# Nanobody design against a putative pre-16S rRNA nuclease

The target is the putative pre-16S rRNA nuclease of Buchnera aphidicola.

Target sequence: MLILSFDFGTKNIGAAIGQNITYTAHALNSIKVIKGIPDWKKISYLIKYWMPKLIIVGYPLHMDGSKQKMTQKTIIFSKLLKKKYHIDVQLHDERLTTIEAKSILYTNGGYKKLKKKNIDSLSAALILESWFQKTKFKKI

Starting nanobody, numbered sequentially along the chain: QVQLQESGGGLVQPGGSLRLSCAASGDISRFKLMGWYRQSPGKQRELVATINNRGNPFHVYSVKGRFTISRENAKNAWYLQMNSLKPEDTGVYYCHARDSSGRDSWGQGTQVTVSS

A model of the two together, with the target as the first chain:
Amino acid sequence: MLILSFDFGTKNIGAAIGQNITYTAHALNSIKVIKGIPDWKKISYLIKYWMPKLIIVGYPLHMDGSKQKMTQKTIIFSKLLKKKYHIDVQLHDERLTTIEAKSILYTNGGYKKLKKKNIDSLSAALILESWFQKTKFKKI
Amino acid sequence: QVQLQESGGGLVQPGGSLRLSCAASGDISRFKLMGWYRQSPGKQRELVATINNRGNPFHVYSVKGRFTISRENAKNAWYLQMNSLKPEDTGVYYCHARDSSGRDSWGQGTQVTVSS
Repeated sequence: MLILSFDFGTKNIGAAIGQNITYTAHALNSIKVIKGIPDWKKISYLIKYWMPKLIIVGYPLHMDGSKQKMTQKTIIFSKLLKKKYHIDVQLHDERLTTIEAKSILYTNGGYKKLKKKNIDSLSAALILESWFQKTKFKKI
Repeated sequence: QVQLQESGGGLVQPGGSLRLSCAASGDISRFKLMGWYRQSPGKQRELVATINNRGNPFHVYSVKGRFTISRENAKNAWYLQMNSLKPEDTGVYYCHARDSSGRDSWGQGTQVTVSS
């Protein structure tokens, strides 16, 4: 089954696609947010292209597990996704994925690949891979 | 249902090229998404590239710029042009299709070996 993931932000939303059989995720182009409004045309395009059965949204928390200002905006975005597309949406802890994304881009391409756009898309892929690891270990 | 068959695999040296073909037993205009997957020894089957019914491609980062997916409706086929092949590209390559109902169809696979 195909799974789409998002890393919600106030200026950009990172996106990734993955498959629960392979436990791998692949970064997609990021989605612009203008004045708090996501590009819903782009999101609808991804839903039509991939036909995902599940959507994962990163759940932003402080490192101590407390909620951030962005947490409520992310919950609202997740509810809108479910309402618009009638696809199950799950929140997943994202606390370290942006740091990991920067490290991976630096290792593979140095500073040329550390643009914000690349980081957001890689973060969405790491969120989805983290979700796969949690689901895999829960079966054991 | 629709049967898929891969061809064009083989042994090639690093830096070489291969062109894979997937032939469908029926009209491919029914598919919303067509693609190529690969399975390396000891690993799970992974996505390589896709193309939708409007011709919009997607390639995973590791093959972008080296591999090109294409389709030819008149021949009920889609292709993977593989250039600048590396030993890491070695594996069994499967073609894949998904219809509007979300039903998946798979080929039986073709071996690609990149070795000096």

All complexes here are predicted structures, and every effect on binding is computed from them rather than measured.

## Around target Y49, W50 and M51

Q: In the binder's CDR3, R98 rests against target L2 and M51. What does R98→N do?

A: The design ranks far higher and becomes the best design so far. N98 has no lasting contact with the target, but the nanobody shifts. Its framework residues Q44 and R45 now reach target T24 and T22, while N56 loses a hydrogen bond to target Y45. Removing a long, charged side chain from a nonpolar patch may let the binder settle more comfortably.

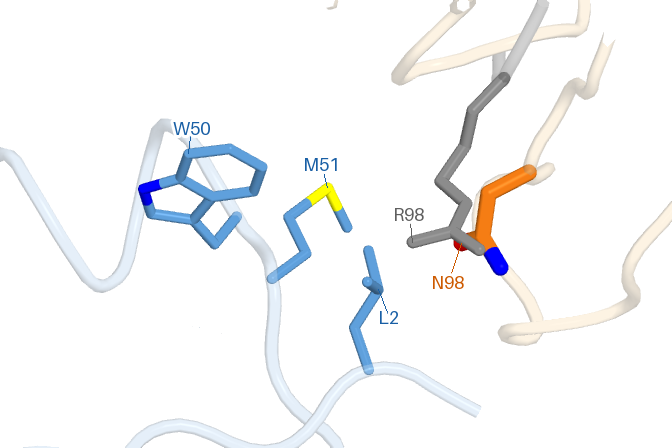
R98→N beside target L2, W50 and M51, with the old side chain gray, the new one orange and target residues blue. Throughout, dashed lines are the polar contacts of just the one model drawn; a bond that most other predictions lack is treated as absent in the text.

Q: K32 in CDR1 lies against target M51, and N52 in CDR2 against target Y49. How do K32→Y and N52→V fare together?

A: The calculation strongly disfavors them, and N98 remains the only edit kept. No reliable binding position emerges, so there are no new contacts to read. A bulky ring or a branched nonpolar side chain could disturb these loops, but either edit might be responsible.

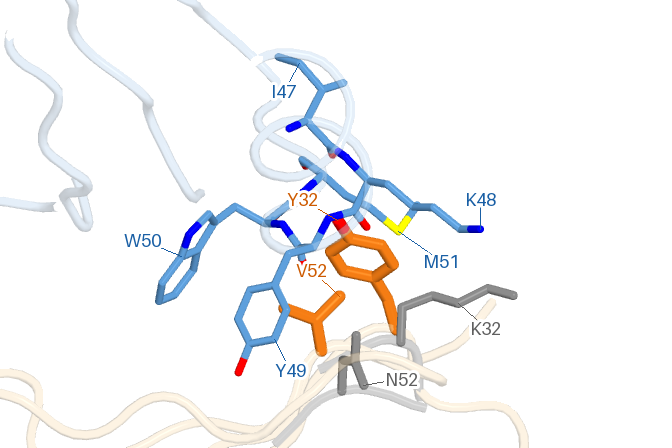
K32→Y and N52→V, laid onto the earlier design's pose near target I47, K48, Y49, W50 and M51.

Q: L33 in CDR1 sits against target Y49 and W50, and N52 also meets Y49. What if L33→H and N52→H are combined?

A: This design ranks much lower and is dropped. Again the prediction cannot place the binder with confidence. Polar, rigid histidine may be a poor substitute for leucine against two aromatic rings, though the edit at 52 could matter as much.

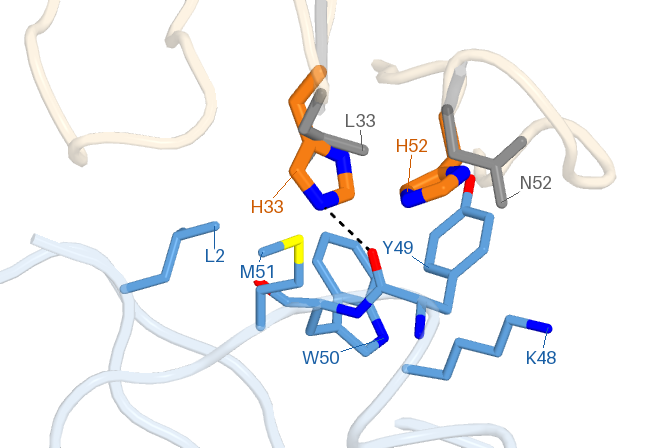
L33→H and N52→H near target L2, K48, Y49, W50 and M51.

## The M51–K53 loop and its neighbors

Q: P57 in CDR2 only grazes target Y49, as G102 in CDR3 does target K53. What follows from P57→G with G102→R?

A: The ranking is essentially unchanged, and neither edit is kept. G57 stays marginal, while R102 lies along target M51 and K53 and hydrogen-bonds to the backbone of M51 and P52. The cost of placing a flexible, positive side chain beside a lysine may offset those gains.

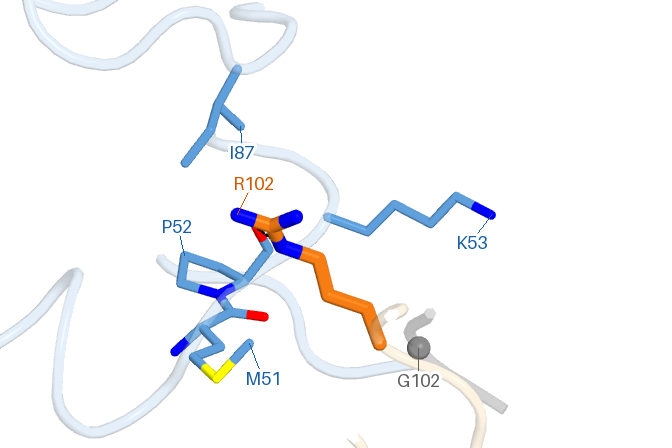
G102→R near target M51, P52, K53 and I87.

Q: Binder K32 touches target M51, and L33 touches target Y49 and W50. How does the pair K32→Y and L33→M compare?

A: It falls far below the best design so far and is discarded. Both new residues keep the same partners, and binder S100 even gains a backbone hydrogen bond to target K53, so the contacts do not explain the loss. Y32 has now appeared in two poorly ranked designs, but never alone.

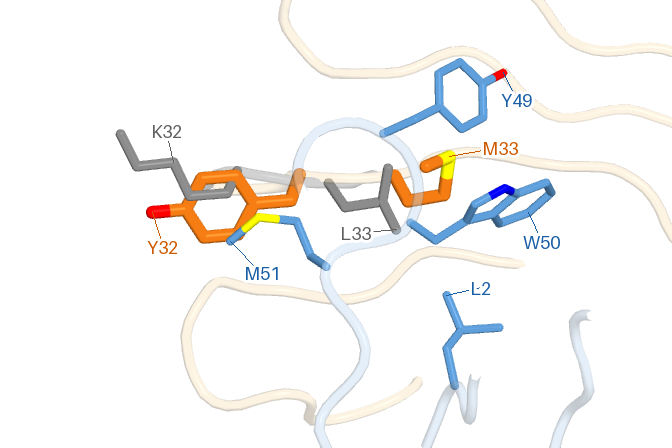
K32→Y and L33→M near target L2, Y49, W50 and M51.

Q: In CDR3, S100 brushes target M51 and K53, and S101 makes a backbone hydrogen bond to K53. What comes of S100→Y and S101→K?

A: The design ranks about level, so both serines stay. Y100 leans on target M51, binder K32 bonds to the M51 backbone, and N98 reaches target L2. However, K101 loses the hydrogen bond and hardly meets K53. The gains and the loss may simply cancel.

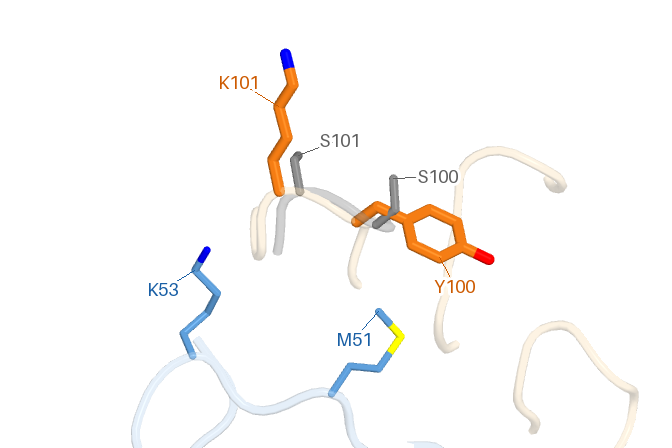
S100→Y and S101→K beside target M51 and K53.

## CDR2 and the target helix

Q: T50 in CDR2 hydrogen-bonds to target Y49 through both backbone and side chain, and rests on target W50. What is the effect of T50→A?

A: The design is heavily disfavored, and T50 is retained. The model finds no dependable arrangement of the complex. Since this edit stands alone, the loss belongs to position 50. Alanine lacks threonine's hydroxyl and some of its bulk, which probably help seat the binder on the helix.

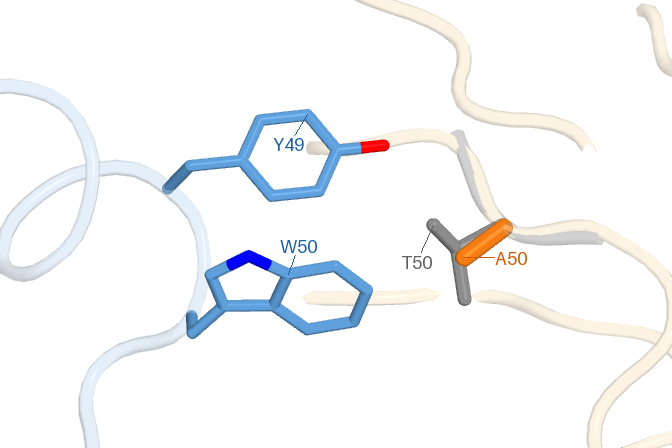
T50→A, laid onto the earlier design's pose beside target Y49 and W50.

Q: R54 in CDR2 is close to the like charge of target K48, and G102 skims target K53. How do R54→K and G102→S rank?

A: They make no real difference and are not carried forward. K54 remains positive and has no persistent partner, while S102 rests against K53. Both positions seem to be peripheral enough to tolerate modest changes.

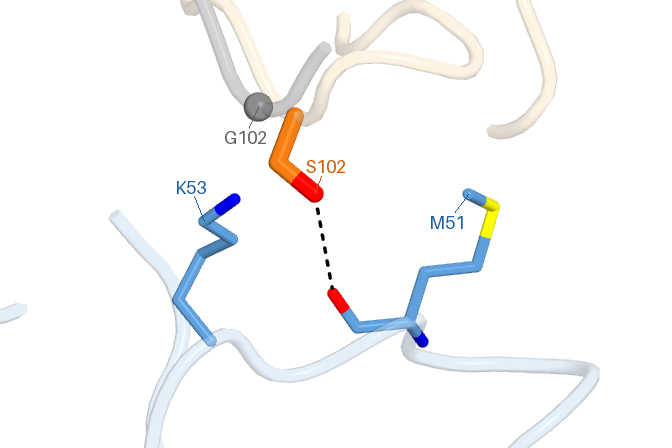
G102→S beside target M51 and K53.

Q: Binder L33 contacts target Y49 and W50. F58 in CDR2 contacts both, as well as target L28, and makes a backbone hydrogen bond to Y49. What happens with L33→A and F58→L?

A: The ranking drops sharply, and the best design so far stands. The binder's placement becomes uncertain. Both edits shrink side chains that cover the same aromatic patch, so lost hydrophobic packing is a likely cause, although their shares cannot be separated.

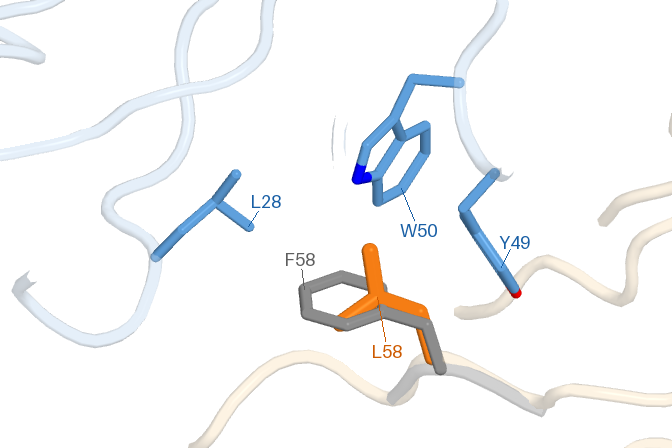
F58→L, laid onto the earlier design's pose near target L28, Y49 and W50.

Q: Binder R54 still sits near the positive charge of target K48. What does the charge reversal R54→E do?

A: It leaves the ranking about where it was, and R54 stays. E54 does form a salt bridge with K48. Such pairs often add little at an exposed edge, where water already satisfies both charges. That would fit the similar results with arginine, lysine and glutamate here.

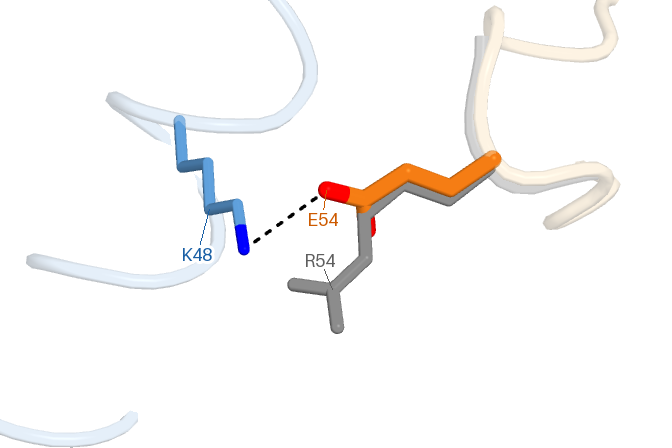
R54→E beside target K48.

## From target H26 across to K53

Q: Binder F58 covers target L28, Y49 and W50, while G102 scarcely reaches target K53. How do F58→Y and G102→Y fare?

A: The calculation favors the pair, and both join N98 in the best design so far. Y58 keeps the old contacts and adds packing and a hydrogen bond with target H26. Y102 lies against target P52 and K53. A hydroxyl added to a well-seated ring and a broad surface in place of glycine could each contribute.

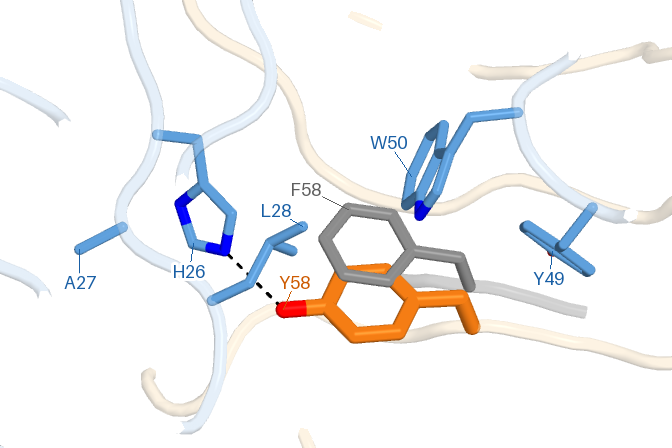
F58→Y among target H26, A27, L28, Y49 and W50.

Q: Binder Y58 now bonds to target H26, and Y102 rests on target P52 and K53. What results from Y58→F with Y102→I?

A: The design ranks far lower, so both tyrosines remain. F58 loses H26, and I102 holds no stable contact. Binder W106 also loses target Q19, although L47 gains a backbone hydrogen bond to H26. The drop exceeds the preceding gain, hinting that branched isoleucine suits position 102 less well than even glycine.

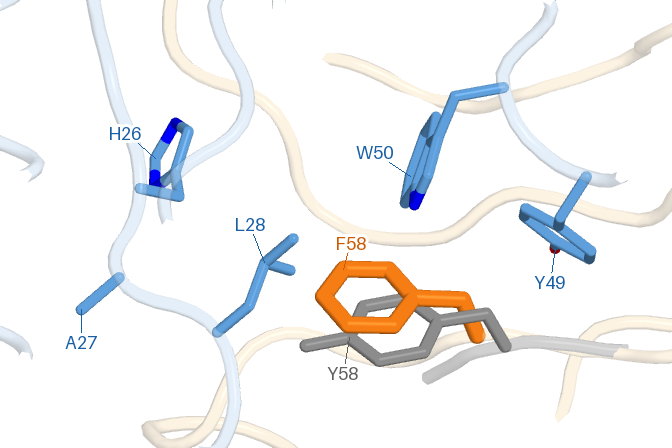
Y58→F among target H26, A27, L28, Y49 and W50.

Q: Binder T50 bonds to target Y49 and touches W50, and Y102 meets target P52 and K53. What about T50→F with Y102→I?

A: These edits are strongly disfavored and set aside. No trustworthy pose is predicted. Phenylalanine, like alanine, lacks the hydroxyl, and it may also crowd the helix. Because I102 is present too, the loss cannot be assigned to F50 alone.

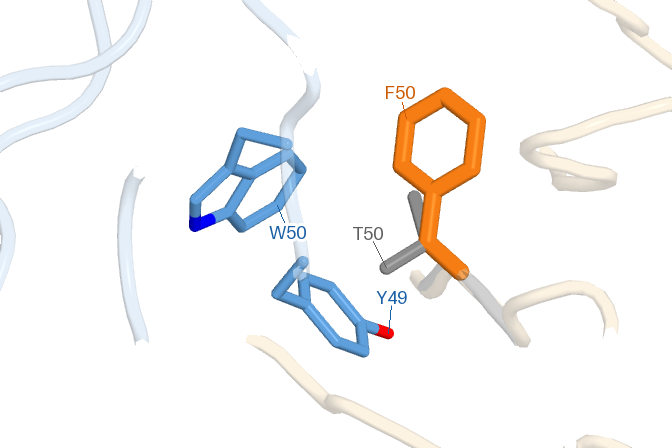
T50→F, laid onto the earlier design's pose beside target Y49 and W50.

## CDR3 and the target's N-terminus

Q: In CDR3, H96 hydrogen-bonds to target Q19, and N98 makes only faint contact with target L2. How do H96→Q and N98→Y compare with the best design so far?

A: The design ranks higher, and both edits are carried forward. Q96 all but loses Q19, whereas Y98 nestles against target M1, L2 and M51 and hydrogen-bonds to the backbone of L2 and M51. Binder Y37 gains contact with Q19, and W106 replaces D104 against target I21. Y98 is the likelier contributor, though it is not tested alone. Unlike the original arginine, it fills this patch without bringing a charge.

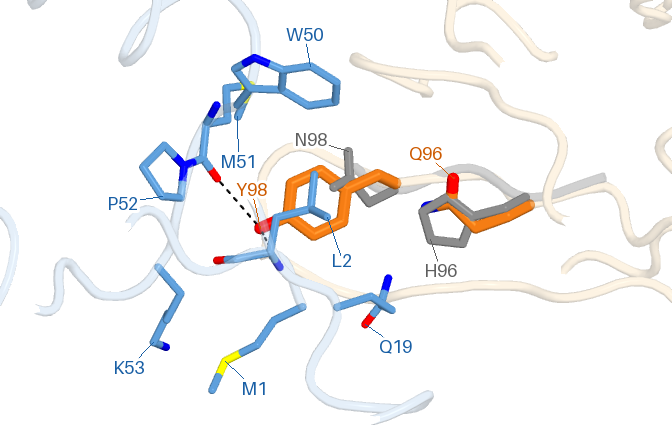
H96→Q and N98→Y near target M1, L2, Q19, W50, M51, P52 and K53.

Q: Binder K32 touches target M51, and Y98 sits among target M1, L2 and M51, bonded to their stretches of backbone at L2 and M51. What do K32→N and Y98→F do?

A: They rank much lower and are not kept. N32 still meets M51, but F98 loses the hydrogen bonds and now touches target L2 and Q19. Other contacts go too: binder Y102 with target P52, D104 with the M1 backbone, and W106 with Q19. The tyrosine hydroxyl may hold CDR3 in place, though K32→N could share the blame.

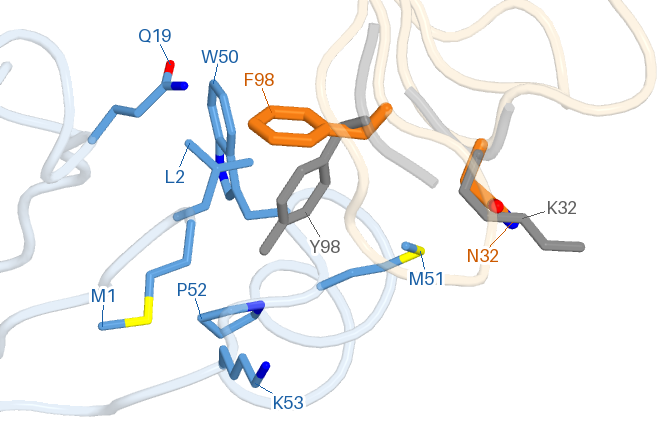
K32→N and Y98→F near target M1, L2, Q19, W50, M51, P52 and K53.

## What this target wants

The best design overall carries F58→Y, H96→Q, R98→Y and G102→Y. It ranks far above the start, and its interface is predicted with confidence.

Final nanobody: QVQLQESGGGLVQPGGSLRLSCAASGDISRFKLMGWYRQSPGKQRELVATINNRGNPYHVYSVKGRFTISRENAKNAWYLQMNSLKPEDTGVYYCQAYDSSYRDSWGQGTQVTVSS

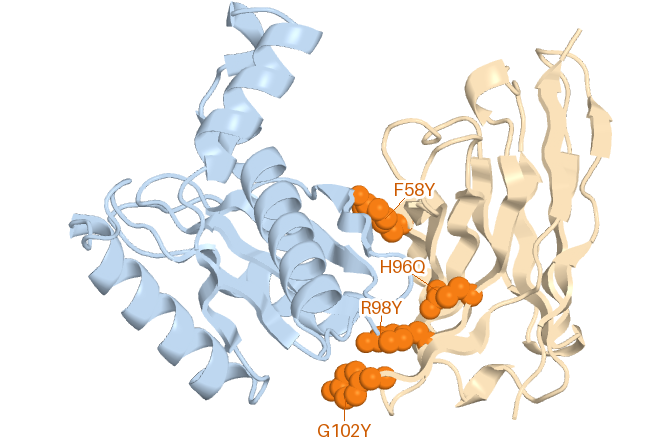
The final complex, with the target pale blue, the binder pale orange and side chains that differ from the start as orange spheres.

The predictions favor a close fit around target Y49 and W50: a small hydroxyl-bearing threonine at binder position 50, leucine at 33, and an aromatic ring at 58, with tyrosine also reaching target H26. In CDR3 they favor tyrosine at 98, joining nonpolar contact with backbone hydrogen bonds, and at 102 along target M51–K53. Framework residues Y37, Q44, R45, L47, V60 and W106 extend the interface over target Q19–H26 and W50.

The calculation disfavors arginine at 98 and alanine at 50 most directly. Replacing K32, L33 or N52, putting isoleucine at 102, or removing the tyrosine hydroxyls also accompanies large losses, though only in paired edits. Extra contacts at the rim, such as a salt bridge from position 54, bring no clear gain in predicted binding.